Researcher: The target is a cyclic-phosphate processing Receiver domain-containing protein: MINVYLDDIRPCPRGFVAARSAEECLLLLTECEVDILSLDYELGFGQPNGLAVVHGLIAANKYPKRIFVHSSSMLGRANMVRDLRAANPAGVEVHDGPMPPSVLREAAEERRDA

The starting antibody Fv is: VH: QVQLQESGPGLVKPSETLSLTCTVSGFSDSTIYYHWVRQAPGKGLEWLGVIDILGRSFYNTPFTSRLTISVDTSKNQFSLKLSSVTAADTAVYYCARQDDSAFAHWGQGTLVTVSS VL: EIVLTQSPDFQSVTPKEKVTITCRASQSIYVSLHWYQQKPDQSPKLLIKHTSVLQSGIPSRFSGSGSGTDFTLTINSLEAEDAATYYCQQGFMSPRTFGQGTKLEIK

The two are predicted to dock like this:
């Protein structure tokens, strides 16, 4: 299992694989088993925003175990969380906010063990 | 409270470079995006390009060979240069700041006329 | 490029009437659509972001709805001051695009 961090700018946390675009993120979600996914809404230029990832997950019906939305865009975050919760994927945690320190530490320890 | 102000010459000769500056009250965050939009007389809004405070930019397809957008964070300014202008580039030019995806803050606009 | 097509291009309206302006996107933009008002010789003014979120200071007679490719701006009980040109704009990806505009005039 891997952890994926989708952000066009911010440094990728320890224990995570960076995705710098919606396309890269969806490819990782398709090809890998993902435990933690942390999403941004604004993904830079020449590509769709993070709603494309949310709706890609819904369309494929294949989800990470835990989803966090770390965007500073209040309405972008709210829309992503709303759509994920409306889809109500079984056994999937959806968090309206960034990863807390305990989750970041857990992910960093997983990389050390791998 | 964000305010934007366009400045630059109102008259530019054909084949020359149009150069404008937008002065912004406060750059604060690398996730803030600034846009240029223009409007030819009697026409609709045309998006030109975007820049962030890291200097990363993206231009609308028709302008990729002629347009440069740059930022000077020490002066709270971003600027536009459009080379090889023609009468078709006569327009009101606006700068705008993105807030939560939308363009919540606009400058007052400045008319640039391309004429000999 | 995502093309936005507004309808109608022009409408002459009577005060107190309900006005509906539509915006159709060439592909799904989910809810990433924004609406602007522009009066003559003024900068555009943001009315609604993310399809339906009314901005502070905008009268409650304005509302927005839709998702995917079809979006609507509604003015319930038009006021004379609402005579302006209205633009939709997508925030889904760059290049950002605007609709061609809808001009409202008072009869």
């Amino acid at each position: 299992m891997i952890n994926v961090y989708l952000d066009d700018i911010r440094p990728c946390p320890r224990g995570f694989v960076a995705a710098r675009s919606a396309e890269e993120c969806l490819l990782l979600l398709t090809e890998c088993e993902v435990d933690i996914l942390s999403l941004d809404y604004e993904l830079g230029f020449g590509q769709p925003n993070g709603l494309a990832v949310v709706h890609g997950l819904i369309a494929a019906n294949k989800y990470p175990k835990r989803i966090f939305v770390h965007s500073s865009s209040m309405l972008g975050r709210a829309n992503m969380v709303r759509d994920l919760r409306a889809a109500n994927p079984a056994g999937v945690e959806v968090h309206d906010g960034p990863m807390p320190p305990s989750v970041l530490r857990e992910a960093a320890e997983e990389r050390r063990d791998a | 409270q964000v305010q934007l102000q366009e400045s630059g010459p109102g008259l530019v000769k054909p084949s020359e470079t149009l150069s404008l500056t937008c002065t912004v009250s406060g750059f604060s965050d690398s996730t803030i995006y600034y846009h240029w939009v223009r409007q030819a007389p009697g026409k609709g809004l045309e998006w030109l390009g975007v820049i962030d405070i890291l200097g990363r930019s993206f231009y609308n397809t028709p302008f990729t060979s002629r347009l440069t957008i740059s930022v000077d964070t020490s002066k709270n300014q971003f600027s536009l240069k459009l080379s090889s202008v023609t009468a078709a580039d006569t327009a009101v030019y606006y700068c705008a700041r993105q807030d939560d995806s939308a363009f919540a803050h606009w400058g007052q606009g400045t008319l640039v006329t391309v004429s000999s | 490029e995502i093309v936005l097509t507004q309808s109608p291009d022009f409408q002459s309206v009577t005060p107190k009437e309900k006005v509906t302006i539509t915006c159709r996107a060439s592909q799904s933009i989910y809810v990433s659509l924004h609406w602007y008002q522009q009066k003559p010789d003024q900068s555009p003014k943001l009315l609604i972001k993310h399809t339906s979120v009314l901005q502070s200071g905008i009268p409650s007679r304005f509302s927005g709805s839709g998702s995917g490719t079809d979006f609507t701006l509604t003015i319930n009980s038009l006021e004379a001051e609402d005579a302006a040109t209205y633009y939709c704009q997508q925030g889904f990806m760059s290049p950002r695009t605007f609709g061609q505009g809808t001009k409202l005039e008072i009869k």

How does it sit?

Modeller: Every structure and outcome here is predicted rather than measured. H: and L: mark the antibody's heavy and light chains, each numbered sequentially; target residues have no prefix. Both chains meet the loop from Y41 to N49. H:R56 reaches D8, H:D100 meets S73 and L75, and the light chain covers helical L51, H55 and L75.

Researcher: What about H:Y33->R in CDR-H1 with H:F58->G in CDR-H2? The tyrosine lies against E42 and F45, the phenylalanine against F45 and G46.

Modeller: Predicted affinity is higher, and this becomes the template. H:R33 forms salt bridges with D8 and E42, while H:W47 and L:S94 meet F45. Charge pairing and extra room around F45 may both contribute.

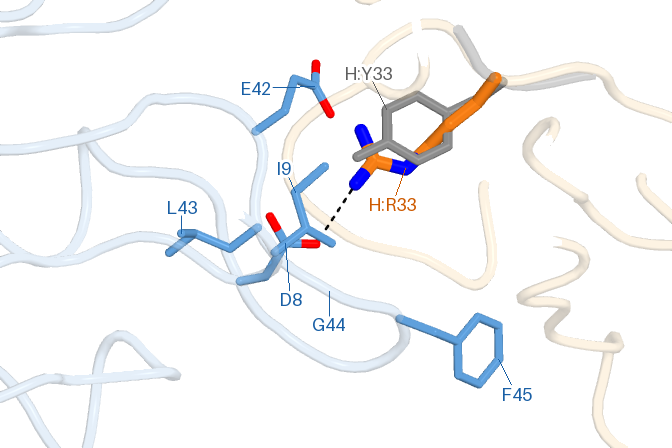
H:Y33->R, old side chain gray and new orange, with target residues including D8, E42 and F45 in blue. Only one of the repeated predictions is pictured each time, with dashes for its possible hydrogen bonds; the text follows the consensus of the predictions, so the two can differ.

Researcher: And H:Q98->R in CDR-H3 with L:Q55->E in CDR-L2? The first now only grazes E42; the second has no lasting contact.

Modeller: The variant ranks better, and both substitutions carry forward. H:R98 takes over the E42 salt bridge from H:R33, and the H:S101 backbone also bonds to E42. L:E55 stays unengaged, so the arginine is the likelier cause, though it is not isolated.

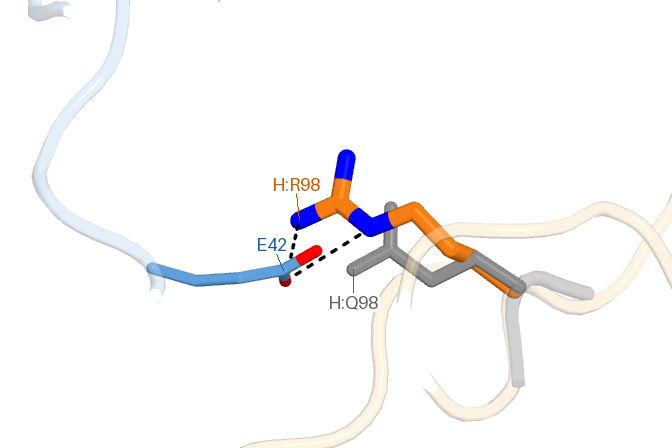
H:Q98->R beside target E42.

Researcher: L:Y30 in CDR-L1 rests on L51 and H55, and L:R96 in CDR-L3 pairs with E42. What do L:Y30->N and L:R96->Y do?

Modeller: They are predicted to be very harmful. L:N30 still touches L51 and hydrogen-bonds to H55, while L:Y96 hardly reaches E42. Lost aromatic cover on the helix, or an ill-fitting ring at L:96, could be responsible.

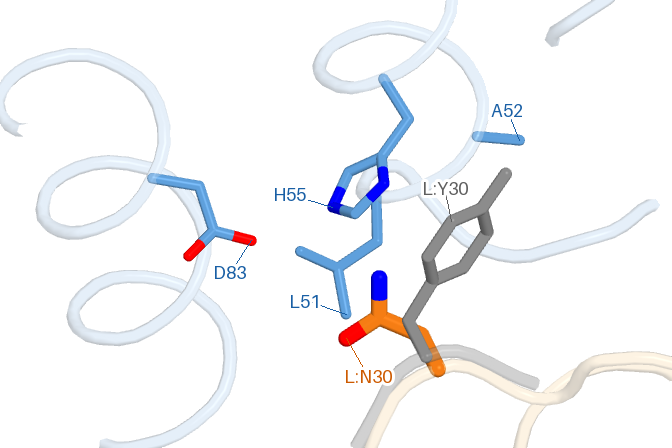
L:Y30->N near target L51 and H55.

Researcher: How about H:T31->N, where CDR-H1 brushes R10 and S72, with H:R98->S at the E42 salt bridge?

Modeller: Predicted affinity is far lower. H:N31 gains a hydrogen bond to S72, but H:S98 loses the target. Serine probably lacks the reach and charge that E42 favors here.

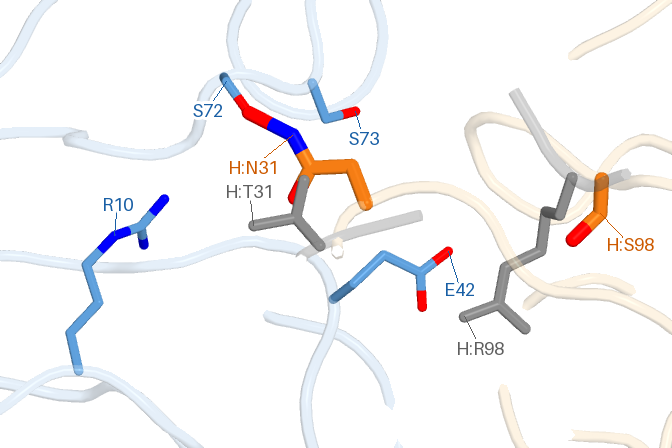
H:T31->N and H:R98->S with target R10, E42 and S72.

Researcher: Take L:Y30->S with L:M93->Y. The tyrosine covers L51 and H55; the CDR-L3 methionine lies along Q47 and P48.

Modeller: That ranks far worse. No reliable pose emerges, so contacts cannot explain why.

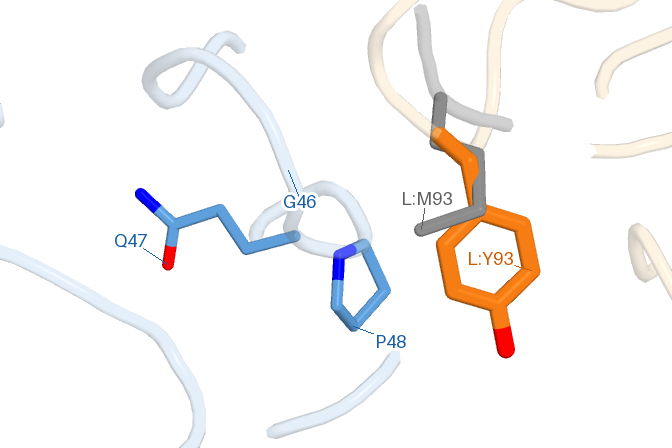
L:M93->Y with target G46, Q47 and P48.

Researcher: What if that methionine changes by L:M93->Q, alongside L:G91->T, whose glycine lightly touches N49?

Modeller: This is predicted to bind much more weakly. L:Q93 keeps only P48, and L:T91 still just brushes N49. L:S94 loses its backbone bond to G46 and L:P95 leaves F45, suggesting that CDR-L3 no longer seats properly.

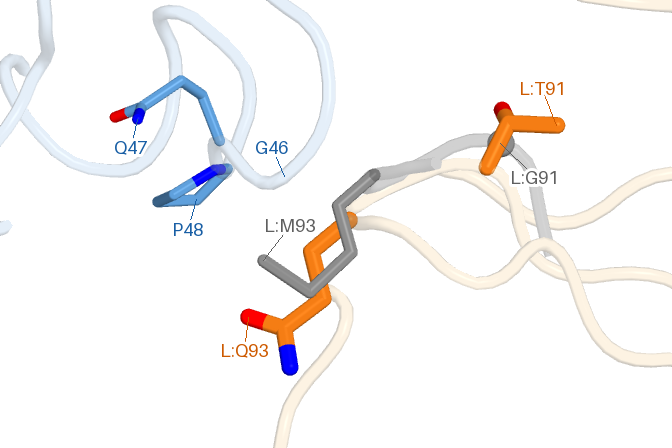
L:M93->Q and L:G91->T with target G46, Q47 and P48.

Researcher: In the template, H:R56 of CDR-H2 touches I9 and L:V31 of CDR-L1 touches N79. What follows from H:R56->T with L:V31->E?

Modeller: The predicted effect is negative. H:T56 has no stable contact. L:E31 pairs with R82 but sits near D83, so repulsion may offset the new salt bridge.

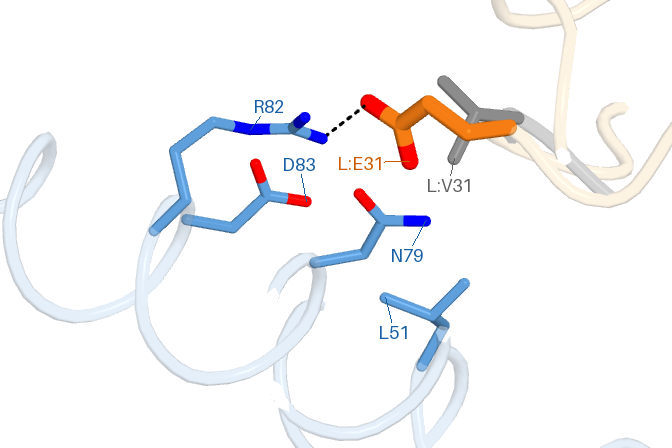
L:V31->E near target N79, R82 and D83.

Researcher: And H:R98->P with H:S101->K? Both CDR-H3 residues hold E42, the serine through its backbone.

Modeller: Predicted binding is far weaker, without a trustworthy pose. Proline cannot form a salt bridge and may distort the loop, but that is inference from chemistry alone.

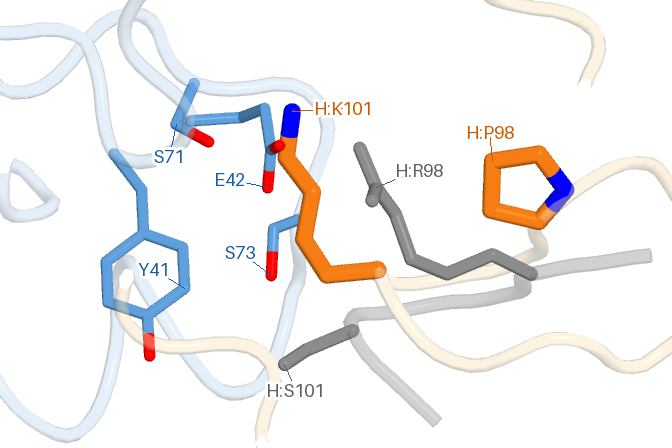
H:R98->P and H:S101->K with target Y41, E42 and S73.

Researcher: Consider the reversal H:G58->F with L:S94->G. The glycine skims F45; the serine presses against F45 and shares a backbone bond with G46.

Modeller: It ranks worse. H:F58 regains F45 and G46, and the backbone bond survives, but H:W47 and L:P95 lose F45. The restored ring may displace F45 from its seat between the chains.

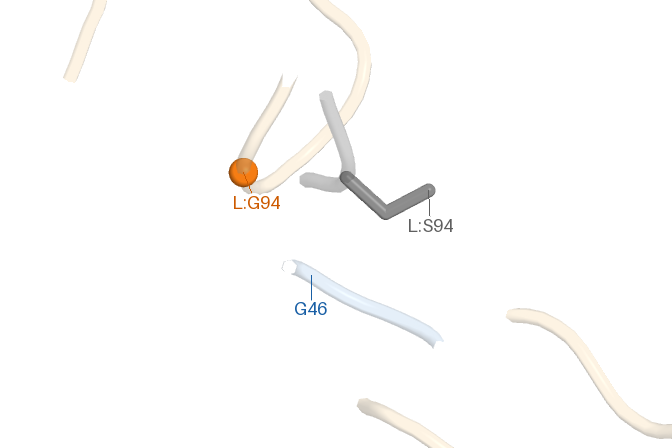
L:S94->G beside target G46, with the old binder laid onto the new pose.

Researcher: L:S32 in CDR-L1 hydrogen-bonds to Y41 and N49. What about L:S32->L, with L:R96->Q at its E42 salt bridge?

Modeller: The predicted effect is strongly negative, and the pose is too uncertain to read. Leucine's side chain cannot make those hydrogen bonds, which is one possible cause.

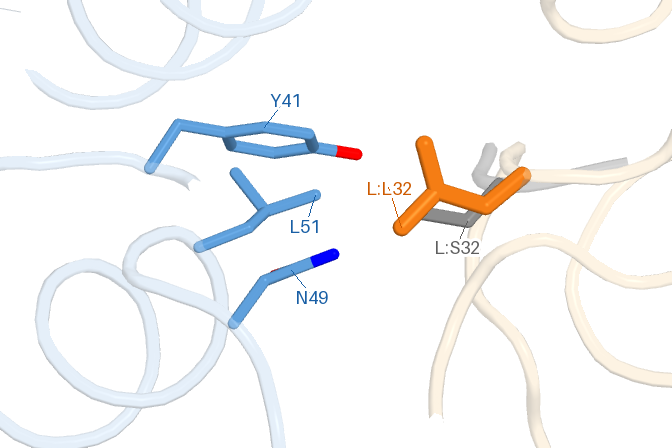
L:S32->L with target Y41, N49 and L51.

Researcher: How do H:Y59->T and H:D100->Q fare? The CDR-H2 tyrosine grazes F45; the CDR-H3 aspartate nestles against S73 and L75, bonding to S73 and the M74 and L75 backbone.

Modeller: They rank far worse. H:T59 remains marginal, while H:Q100 keeps the backbone bonds but loses the packing and the S73 bond. A short, negative side chain probably suits this helix start, where backbone amides are exposed.

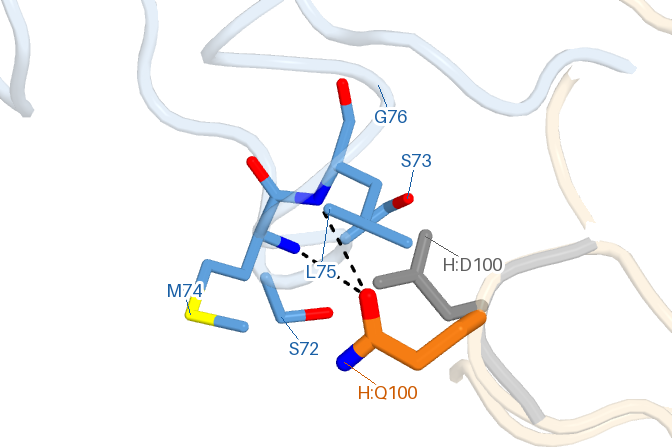
H:D100->Q with target S73, M74 and L75.

Researcher: What about L:S32->E and L:R96->E, again replacing the partner of Y41 and N49 and a salt bridge to E42?

Modeller: This variant is predicted to bind more tightly and becomes the template. L:E32 keeps both hydrogen bonds and adds packing against Y41 and L51, plausibly because it is longer yet still polar. L:E96 makes no steady contact, so that salt bridge appears dispensable here.

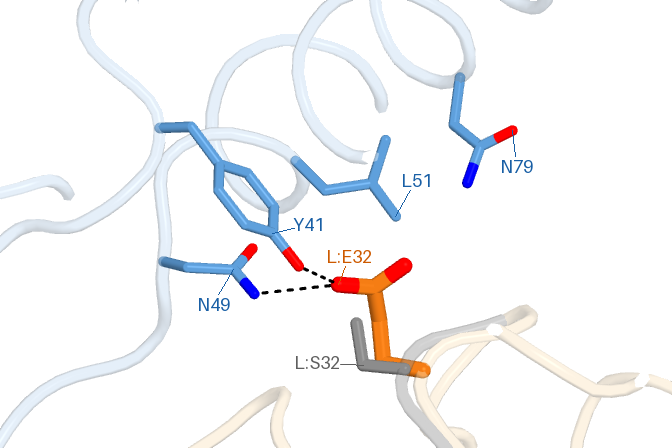
L:S32->E with target Y41, N49 and L51.

Researcher: And H:G58->S with L:P95->F? The glycine scarcely meets F45, while the CDR-L3 proline rests on it.

Modeller: The pair is predicted to be harmless, ranking about the same, and the template stays. Both new residues touch F45, and L:F95 adds G46, but H:W47 loses F45. The gains and losses may cancel.

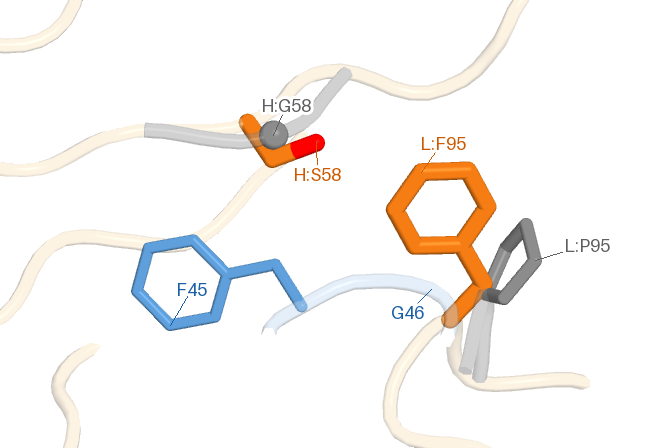
L:P95->F and H:G58->S around target F45 and G46.

Researcher: L:G91 now bonds to N49 through its backbone. What does L:G91->N do, with L:P95->M at the F45 contact?

Modeller: Predicted affinity is lower. Both contacts persist and L:N91 adds a bond to Y41, yet H:V50 loses F45 and H:S101 its backbone bond to E42. The added bulk may shift the heavy chain's fit.

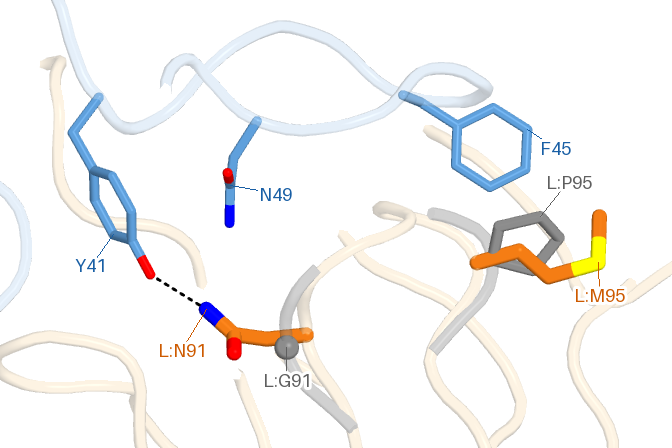
L:G91->N and L:P95->M with target Y41, F45 and N49.

Researcher: What about L:E32->S with L:P95->T? The glutamate engages Y41, N49 and L51, and the proline F45.

Modeller: That is predicted to bind more weakly. L:S32 keeps the hydrogen bonds without the packing, and L:T95 still touches F45. This fits a benefit from glutamate, although losing proline's rigidity could also matter.

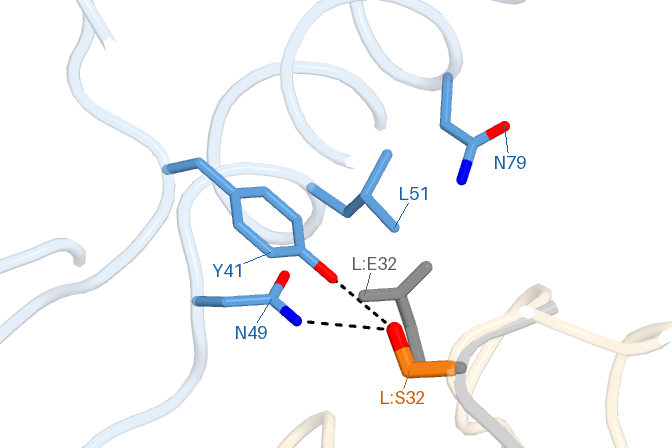
L:E32->S with target Y41, N49 and L51.

Researcher: Which design comes out best overall?

Modeller: The one carrying H:Y33->R, H:F58->G, H:Q98->R, L:S32->E, L:Q55->E and L:R96->E. It ranks far better than the start, with a confidently predicted interface: VH: QVQLQESGPGLVKPSETLSLTCTVSGFSDSTIRYHWVRQAPGKGLEWLGVIDILGRSGYNTPFTSRLTISVDTSKNQFSLKLSSVTAADTAVYYCARRDDSAFAHWGQGTLVTVSS VL: EIVLTQSPDFQSVTPKEKVTITCRASQSIYVELHWYQQKPDQSPKLLIKHTSVLESGIPSRFSGSGSGTDFTLTINSLEAEDAATYYCQQGFMSPETFGQGTKLEIK

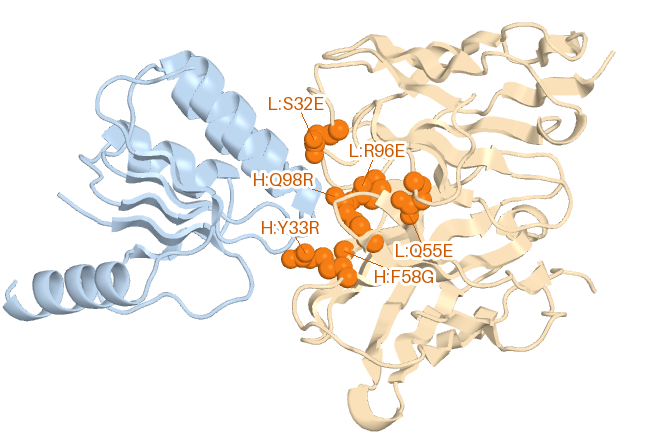
The final complex, target pale blue and binder pale orange, with side chains that differ from the start as orange spheres.

Researcher: So what does this target want from a binder?

Modeller: The predictions favor arginines at H:33 and H:98, facing acidic D8 and E42, with H:R56 also at D8. They favor a short acid at H:100 against the helix start, and a long, hydrogen-bonding side chain at L:32 for Y41, N49 and L51. F45 seems best housed among H:W47, H:V50, L:S94 and L:P95, with a small residue at H:58. Aromatic L:Y30 and hydrophobic L:F92 and L:M93 supply further packing.

They disfavor serine or proline at H:98, leucine at L:32, shrinking L:Y30, enlarging L:G91, and an acid near D83. Because substitutions come in pairs, each single-position preference remains an inference.